Scientist: The target is a DUF1858 domain-containing protein from Bacillota, with this sequence: MSKIIDLSKTVYEICTEDSKVIDIMRELGFEGITNPGMLNTAGRFMTLPKGAAMKKISLDKLKEGFESKGYQVKE

The starting antibody Fv is: VH: QVQLVQSGAEVKKPGASVKVSCKASGYTFTSNRMHWVRQAPGQGLEWMGYIAPKNGNTKYAQNFQDRVTMTRDTSISTAYMELSRLRSDDTAVYYCARDADVRKQKPGLDYWGQGTTVTVSS VL: DIVMSQSPSSLSASVGDRVTITCKSSQSVYDYLLDKNFLAWYQQKPGKSPKLLIYWADKLESGVPDRFSGSGSGTDFTLTISSLQPEDFATYYCQQLYSSYTFGQGTKLEIK

This is the structural model for those sequences.
Amino acid sequence: MSKIIDLSKTVYEICTEDSKVIDIMRELGFEGITNPGMLNTAGRFMTLPKGAAMKKISLDKLKEGFESKGYQVKE
Amino acid sequence: QVQLVQSGAEVKKPGASVKVSCKASGYTFTSNRMHWVRQAPGQGLEWMGYIAPKNGNTKYAQNFQDRVTMTRDTSISTAYMELSRLRSDDTAVYYCARDADVRKQKPGLDYWGQGTTVTVSS
Amino acid sequence: DIVMSQSPSSLSASVGDRVTITCKSSQSVYDYLLDKNFLAWYQQKPGKSPKLLIYWADKLESGVPDRFSGSGSGTDFTLTISSLQPEDFATYYCQQLYSSYTFGQGTKLEIK
Repeated sequence: MSKIIDLSKTVYEICTEDSKVIDIMRELGFEGITNPGMLNTAGRFMTLPKGAAMKKISLDKLKEGFESKGYQVKE
Repeated sequence: QVQLVQSGAEVKKPGASVKVSCKASGYTFTSNRMHWVRQAPGQGLEWMGYIAPKNGNTKYAQNFQDRVTMTRDTSISTAYMELSRLRSDDTAVYYCARDADVRKQKPGLDYWGQGTTVTVSS
Repeated sequence: DIVMSQSPSSLSASVGDRVTITCKSSQSVYDYLLDKNFLAWYQQKPGKSPKLLIYWADKLESGVPDRFSGSGSGTDFTLTISSLQPEDFATYYCQQLYSSYTFGQGTKLEIK
């Protein structure tokens, strides 16, 4: 099913609503925050734009990564 | 207005079990973890664990791991805490408390139930 | 589990006094990804449920008077009441929210 990635949601919300998102985020360089322990702590308060800025990953690259997997990205 | 209403006081004998309920209103029940915290007479607050009502996942404090079960019924917005093999030092007030709204970037236990007194005596 | 130690266990003070209460964790509760400390402070009056005062170590909960403030980072934290009011006589608890949500043992603040 094609899904929407809502950038206003936390990493925790996005990953628990669709676990396939976890693998995509790891491919994009978000391995730390997707570990179960981090997801249940920092991930509850982290958003993808904030995480991308911290990892110095452009928001466009992040959107492209999800779109290549069949997701729509909502800001 | 967020409100957490707990079941009434209980008197139990050692070895029995107690199940305390916590009915939530004024917010989307599945949006927030529900914690249980107890307080023995004249003592401090002791965290027991939480349940995530959306999926039922729990985390328990180590010293309660073998005796506590936390559940919920999302159809009536109610969380439950059951403590088994009661002993006299389980005499306490038991609180449910809501984990704050993470979308507002606020951690902590922002709303508390009124407390349920559980007395364990022979 | 992370052990939380409060100091002092009790104190007496007069209305108008500046009061400080400290809380120390056995492990850091600082998260560098969020740049936040997972620490909260609560007030509890006799016979009442606890009330959240401070989250993220230094952020005031809505409706909390600005005479309350929190500070510290990592393992060492302080709650300060700049000018004590009659309604502030209560027991205060810190709580770490980093892993197992443990509370400090409490600090009872009594009127002198």

Colleague: All the structures and outcomes we discuss are computed predictions, not experimental measurements.

Scientist: Numbering sequentially along each chain, the first candidate has glutamine in place of VL Phe38, in CDR-L1. The starting design has no reliable placement on the target, so its contacts are unknown. How does predicted binding shift, if at all?

Colleague: It shifts downward, and the starting design remains the current lead. This candidate cannot be placed reliably either, so no contact explains the drop.

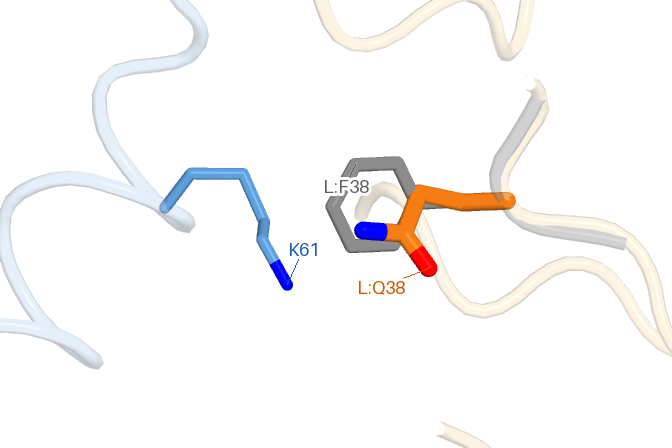
Glutamine (orange, new) in place of VL Phe38 (gray, old), with target Lys61 (blue) and the old binder laid onto the new pose. These views use one predicted model apiece and draw its polar contacts as dashes; only those that persist from model to model count as bonds in the text.

Scientist: Should phenylalanine in place of VH Arg103, a CDR-H3 residue with unknown partners, be avoided?

Colleague: Yes, predicted binding drops, so arginine stays. A flexible, charged side chain becomes an aromatic ring, but the pose is too uncertain to say why that hurts.

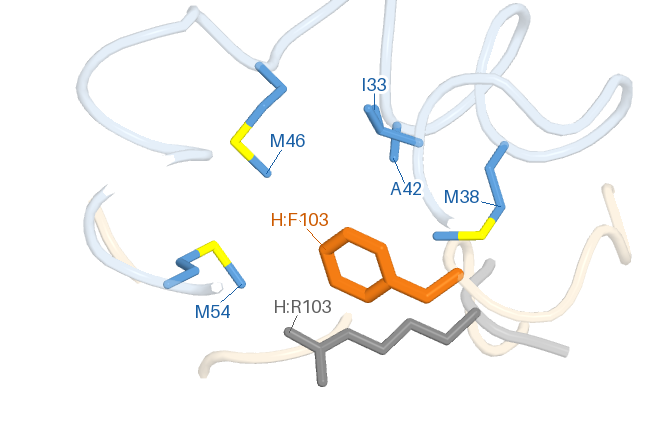
Phenylalanine in place of VH Arg103, with target Ile33, Met38, Ala42, Met46 and Met54 and the old binder overlaid on the new pose.

Scientist: Take lysine in place of VH Arg33, in CDR-H1, again with no contacts to go on. Which is expected to bind more tightly, this candidate or the current lead?

Colleague: The current lead is, and we keep it. Neither has a trustworthy pose, though since both residues are positive, charge alone seems not to be enough here.

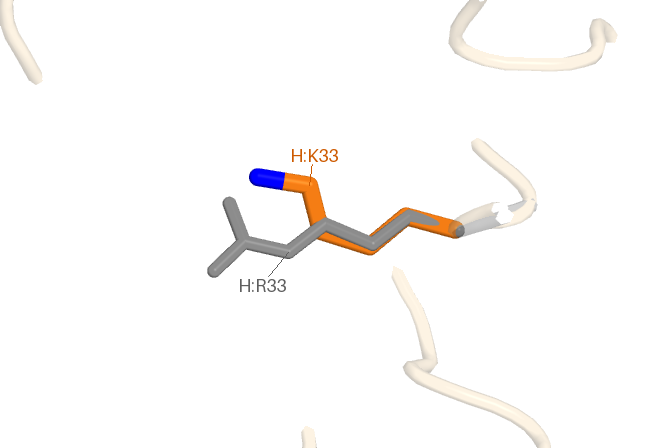
Lysine in place of VH Arg33, with the old binder overlaid on the new pose and no target residue close enough to draw.

Scientist: If we put glycine in place of VH Gln105, in CDR-H3, whose contacts are also undefined, do we lose predicted affinity?

Colleague: Yes, it falls, so glutamine stays. Glycine removes the side chain and may loosen the loop, but there is no dependable complex to support that explanation.

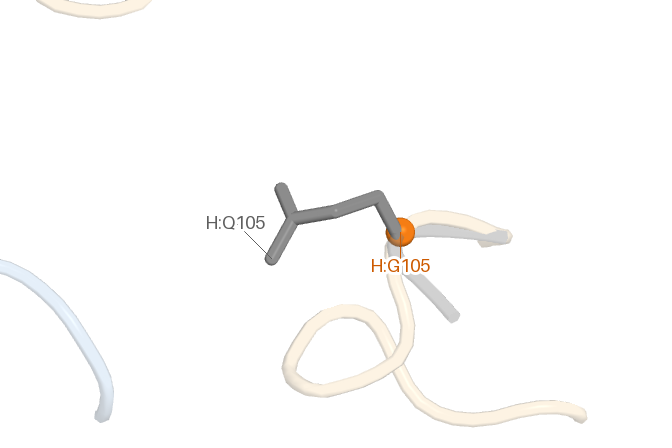
Glycine in place of VH Gln105, with the old binder overlaid on the new pose and no target residue within drawing range.

Scientist: I need a binder predicted to be at least as good as the current lead. Does glutamine in place of VL Asp31, a CDR-L1 residue with no established contacts, clear that bar?

Colleague: Yes, it surpasses it by a wide margin in the predictions and becomes the current lead. The complex now has a credible pose, with VL Gln31 resting against target Met38 and Ala42 and hydrogen-bonding to target Thr41. Burying aspartate's charge against this largely nonpolar patch is probably costly, whereas glutamine is neutral, reaches farther and can still pair with a hydroxyl.

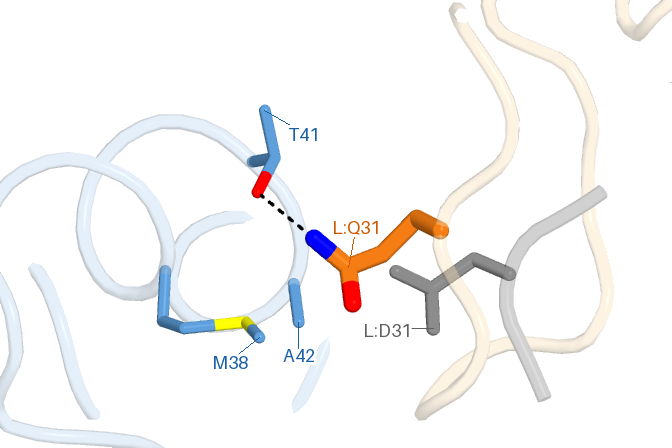
Glutamine in place of VL Asp31, with target Met38, Thr41 and Ala42.

Scientist: VH Pro107, in CDR-H3, only grazes target Phe45. Does leucine in place of that proline make the modelled binder stick better?

Colleague: Yes, it improves predicted binding, and this candidate becomes the current lead. Leucine also just brushes target Phe45, so the contacts do not explain the gain. Releasing proline's constraint on the backbone may help the loop settle.

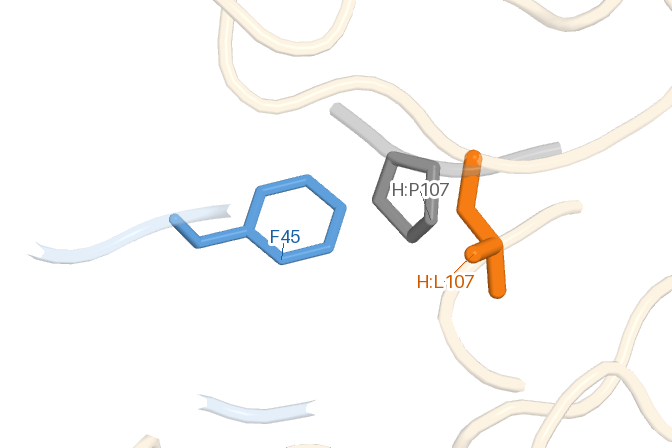
Leucine in place of VH Pro107, with target Phe45.

Scientist: VL Tyr32, in CDR-L1, lies against target Met38. How does predicted binding shift with phenylalanine in its place?

Colleague: It doesn't shift appreciably, so the current lead keeps tyrosine. Phenylalanine meets the same methionine, suggesting that the ring matters more than the hydroxyl. A close approach of like charges, VH Lys54 and target Lys9, also disappears without evident benefit.

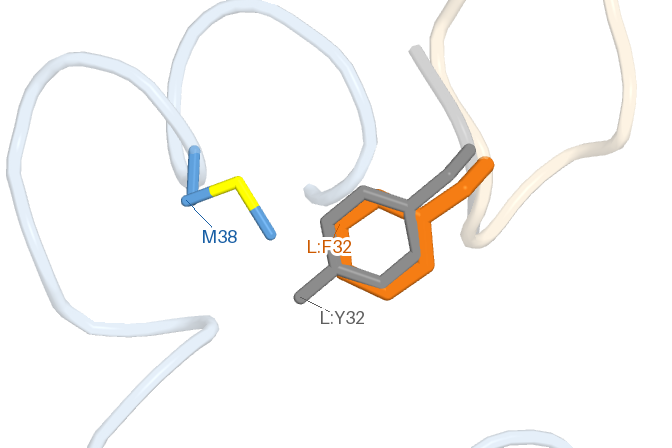
Phenylalanine in place of VL Tyr32, with target Met38.

Scientist: VH Arg33 now hydrogen-bonds to target Tyr12 and lies against target Arg44, although both arginines are positive. Should tyrosine in place of VH Arg33 be avoided?

Colleague: Yes, predicted binding drops sharply, and arginine stays. The tyrosine hydrogen-bonds to target Tyr12 and leans on it, and VL Tyr101 gains a hydrogen bond to target Arg44. However, the contact between the arginines goes, and VH Gln105 loses both its packing against target Phe45 and its hydrogen bond to that residue's backbone. Arginine's shape and reach probably support the surrounding interface enough to outweigh any repulsion.

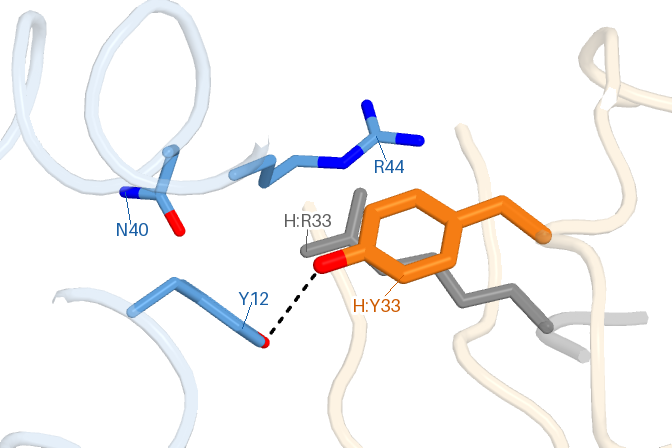
Tyrosine in place of VH Arg33, with target Tyr12, Asn40 and Arg44.

Scientist: Consider glutamate in place of VH Ala52, a CDR-H2 residue with no lasting target contact. Which is predicted to bind more tightly, this candidate or the current lead?

Colleague: The glutamate candidate, which takes over as the current lead. VH Glu52 lies against target Tyr12 and hydrogen-bonds to it. The longer side chain appears to span a gap that alanine cannot, and a carboxylate is a good acceptor for a tyrosine hydroxyl.

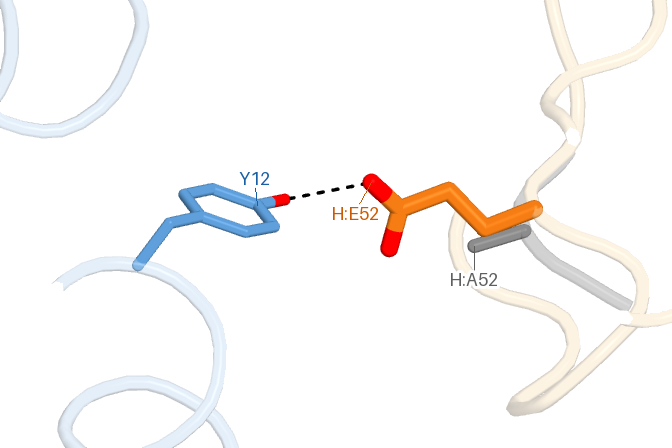
Glutamate in place of VH Ala52, with target Tyr12.

Scientist: VL Trp56, in CDR-L2, sits against target Phe45. If we put isoleucine in its place, do we lose predicted affinity?

Colleague: Yes, it falls, and we keep tryptophan. Isoleucine makes no persistent contact with the target. VH Leu107 and VL Lys36 now press against target Phe45, but apparently cannot make up for the broad aromatic face that is lost.

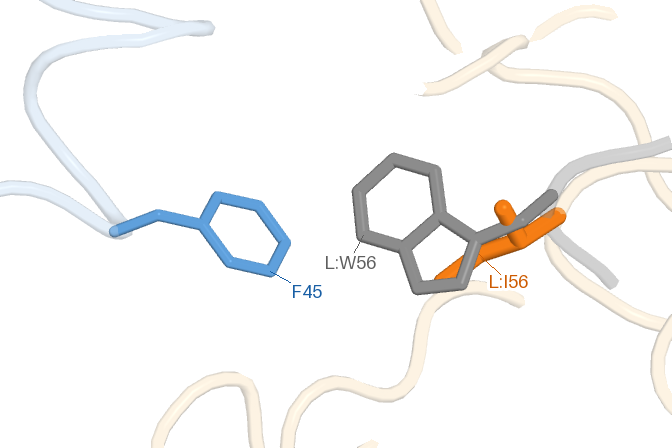
Isoleucine in place of VL Trp56, with target Phe45.

Scientist: VL Tyr101, in CDR-L3, hydrogen-bonds to target Asn40. With phenylalanine in its place, is the candidate at least as good as the current lead?

Colleague: Yes, it roughly matches it in predicted binding, though without a gain the substitution is not carried forward. Phenylalanine has no stable target contact, and VH Arg33 also loses a hydrogen bond to target Asn40, while VH Val102 gains contact with target Arg44. Either those hydrogen bonds add little or the new packing offsets their loss.

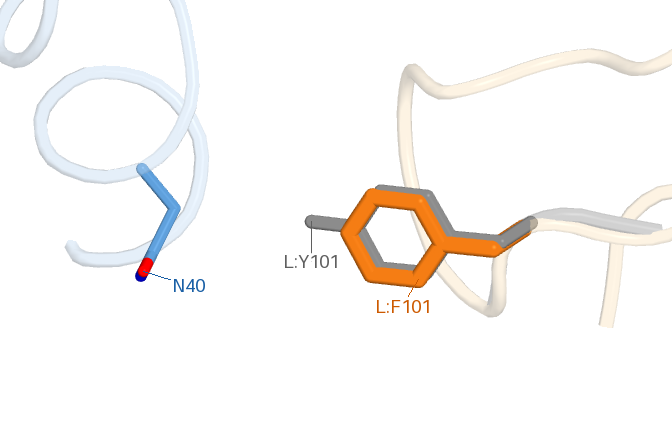
Phenylalanine in place of VL Tyr101, with target Asn40.

Scientist: In the current lead, VL Phe38 nestles against target Thr41 and Phe45. Does proline in its place make the modelled binder stick better?

Colleague: No, it makes predicted binding much worse, so phenylalanine stays. Proline reaches target Thr41 but not Phe45, and other contacts rearrange. The backbones of VL Leu97 and Tyr98 gain hydrogen bonds to target Asn40, and VL Tyr98 trades target Thr41 for Gly37. Meanwhile, VL Gln31 loses target Met38, and VH Lys54 loses its salt bridge with target Glu17. Both the missing ring and proline's restricted backbone could contribute, and the earlier glutamine result also fits a need for the ring.

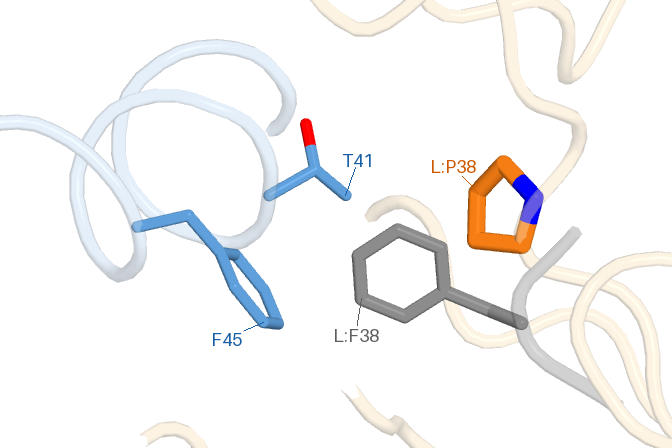
Proline in place of VL Phe38, with target Thr41 and Phe45.

Scientist: VL Leu34, in CDR-L1, fits against target Ala42 and Phe45. Which way, if any, does predicted binding move with phenylalanine in its place?

Colleague: It moves steeply downward, and the current lead stands. The binder can no longer be placed on the target with confidence. A larger, rigid ring may not fit where leucine does, but there are no reliable contacts to confirm that.

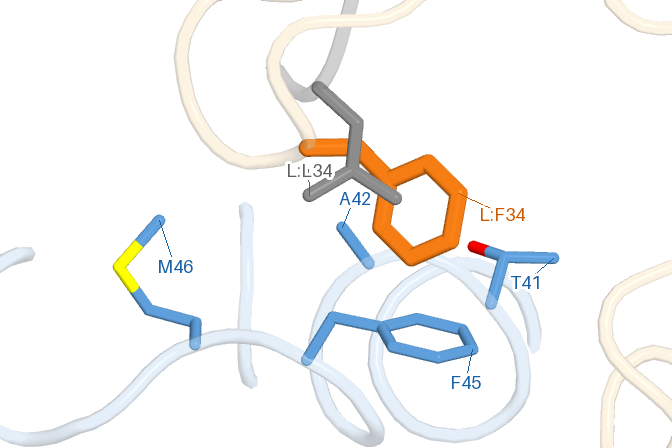
Phenylalanine in place of VL Leu34, with target Thr41, Ala42, Phe45 and Met46.

Scientist: VL Gln31 touches target Met38 and Ala42 and hydrogen-bonds to target Thr41. Should tyrosine in place of this glutamine be avoided?

Colleague: Yes, computed binding drops, so glutamine stays. Tyrosine keeps both nonpolar contacts and adds target Ile33, but lacks the bond to Thr41. VH Arg33 exchanges its hydrogen bonds to target Tyr12 and Asn40 for one to the Asn40 backbone, and the salt bridge from VH Lys54 to target Glu17 goes. VH Val102 and Leu107 gain packing against target Arg44 and Phe45, respectively. The bulky ring seems to add packing at the expense of polar pairings. Together with the aspartate result, this suggests a position suited to a slender, neutral, polar side chain.

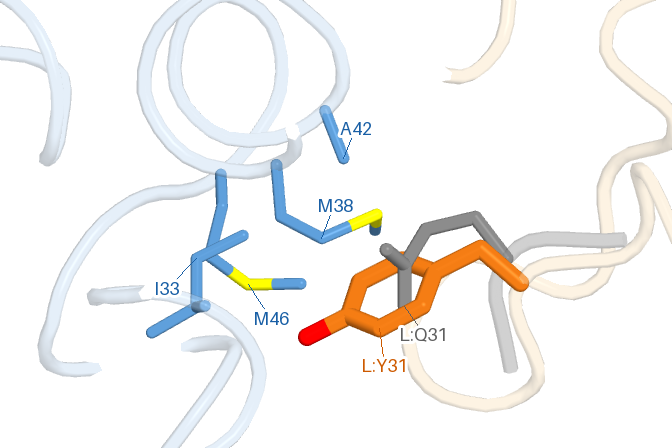
Tyrosine in place of VL Gln31, with target Ile33, Met38, Ala42 and Met46 and the old binder overlaid on the new pose.

Scientist: Take asparagine in place of VH Gln105, which rests on target Phe45. Is this candidate or the current lead expected to bind more tightly?

Colleague: Neither; they look equivalent in the predictions, so we keep glutamine. Asparagine is one carbon shorter and only skims target Phe45, so close packing here seems dispensable. Glycine's poorer showing may reflect losing the side chain altogether, although that comparison lacks a reliable pose.

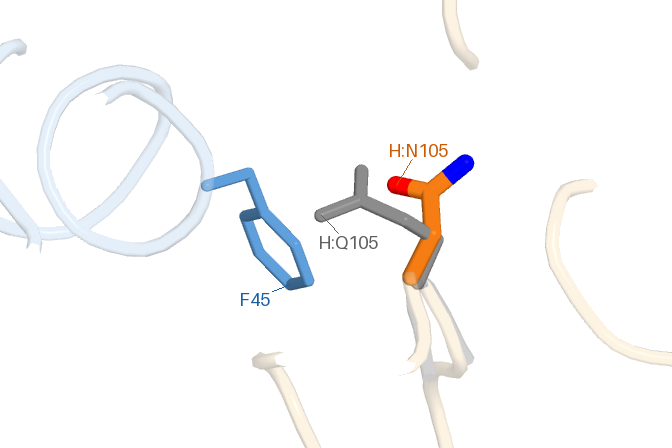
Asparagine in place of VH Gln105, with target Phe45.

Scientist: If we put leucine in place of VL Trp56, whose ring meets target Phe45, do we lose predicted affinity?

Colleague: Yes, it falls a long way, and tryptophan stays. Like isoleucine, leucine holds no consistent target contact. VL Lys36 picks up target Phe45 and VH Val102 picks up target Arg44, while VH Gln105 loses its contact with target Phe45. Both substitutions suggest that being hydrophobic is not enough here without tryptophan's reach and flat surface.

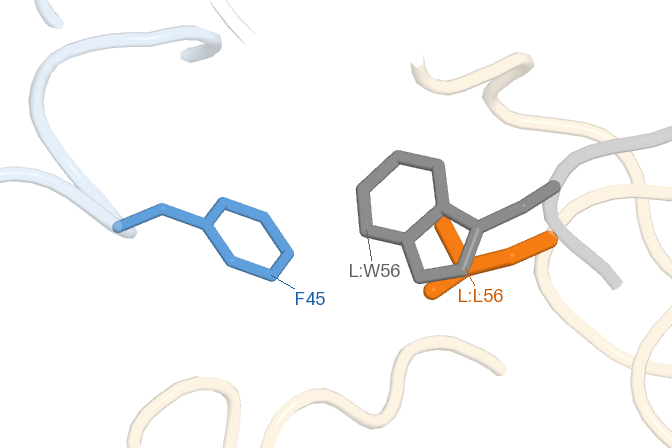
Leucine in place of VL Trp56, with target Phe45.

Scientist: Which design comes out best overall?

Colleague: The one with glutamine in place of VL Asp31, leucine in place of VH Pro107 and glutamate in place of VH Ala52. It is predicted to bind far better than the starting design, with moderate confidence in the modelled interface.

Its sequence is: VH: QVQLVQSGAEVKKPGASVKVSCKASGYTFTSNRMHWVRQAPGQGLEWMGYIEPKNGNTKYAQNFQDRVTMTRDTSISTAYMELSRLRSDDTAVYYCARDADVRKQKLGLDYWGQGTTVTVSS VL: DIVMSQSPSSLSASVGDRVTITCKSSQSVYQYLLDKNFLAWYQQKPGKSPKLLIYWADKLESGVPDRFSGSGSGTDFTLTISSLQPEDFATYYCQQLYSSYTFGQGTKLEIK

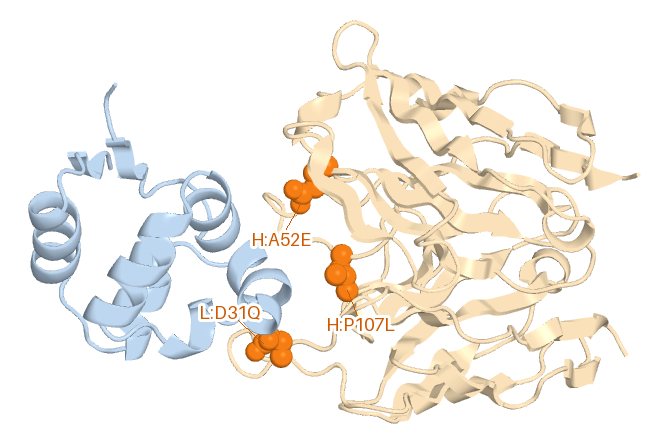
The whole final complex, with the target in pale blue, the binder in pale orange and the side chains that differ from the start as orange spheres.

Scientist: So what does this target want from a binder?

Colleague: The predictions favor a close, mostly nonpolar fit over the helical patch formed by target Met38, Thr41, Ala42 and Phe45. The aromatic rings of VL Phe38 and Trp56 meet target Phe45, and VL Leu34 fits against target Ala42 and Phe45. VL Tyr32, Leu33 and Tyr98 cover more of the patch, while neutral VL Gln31 combines packing with a hydrogen bond to target Thr41.

On the VH side, they favor polar partners with reach: Glu52 for target Tyr12, and Arg33 for target Tyr12 and Asn40. VH Lys54 and Asp99 form modelled salt bridges with target Glu17 and Arg44, respectively, though no substitution tests them directly. VH Val102 and Gln105 add contact with target Phe45, and leucine is preferred to proline at VH position 107, for reasons the contacts leave open.

The predictions tolerate losing the hydroxyl of VL Tyr32 or Tyr101, or shortening VH Gln105 to asparagine. They argue against aspartate or tyrosine at VL position 31, phenylalanine at VL position 34, giving up the aromatic rings at VL positions 38 and 56, and replacing VH Arg33 merely because it sits near a like charge. With less structural support, they also disfavor phenylalanine at VH position 103 and glycine at VH position 105.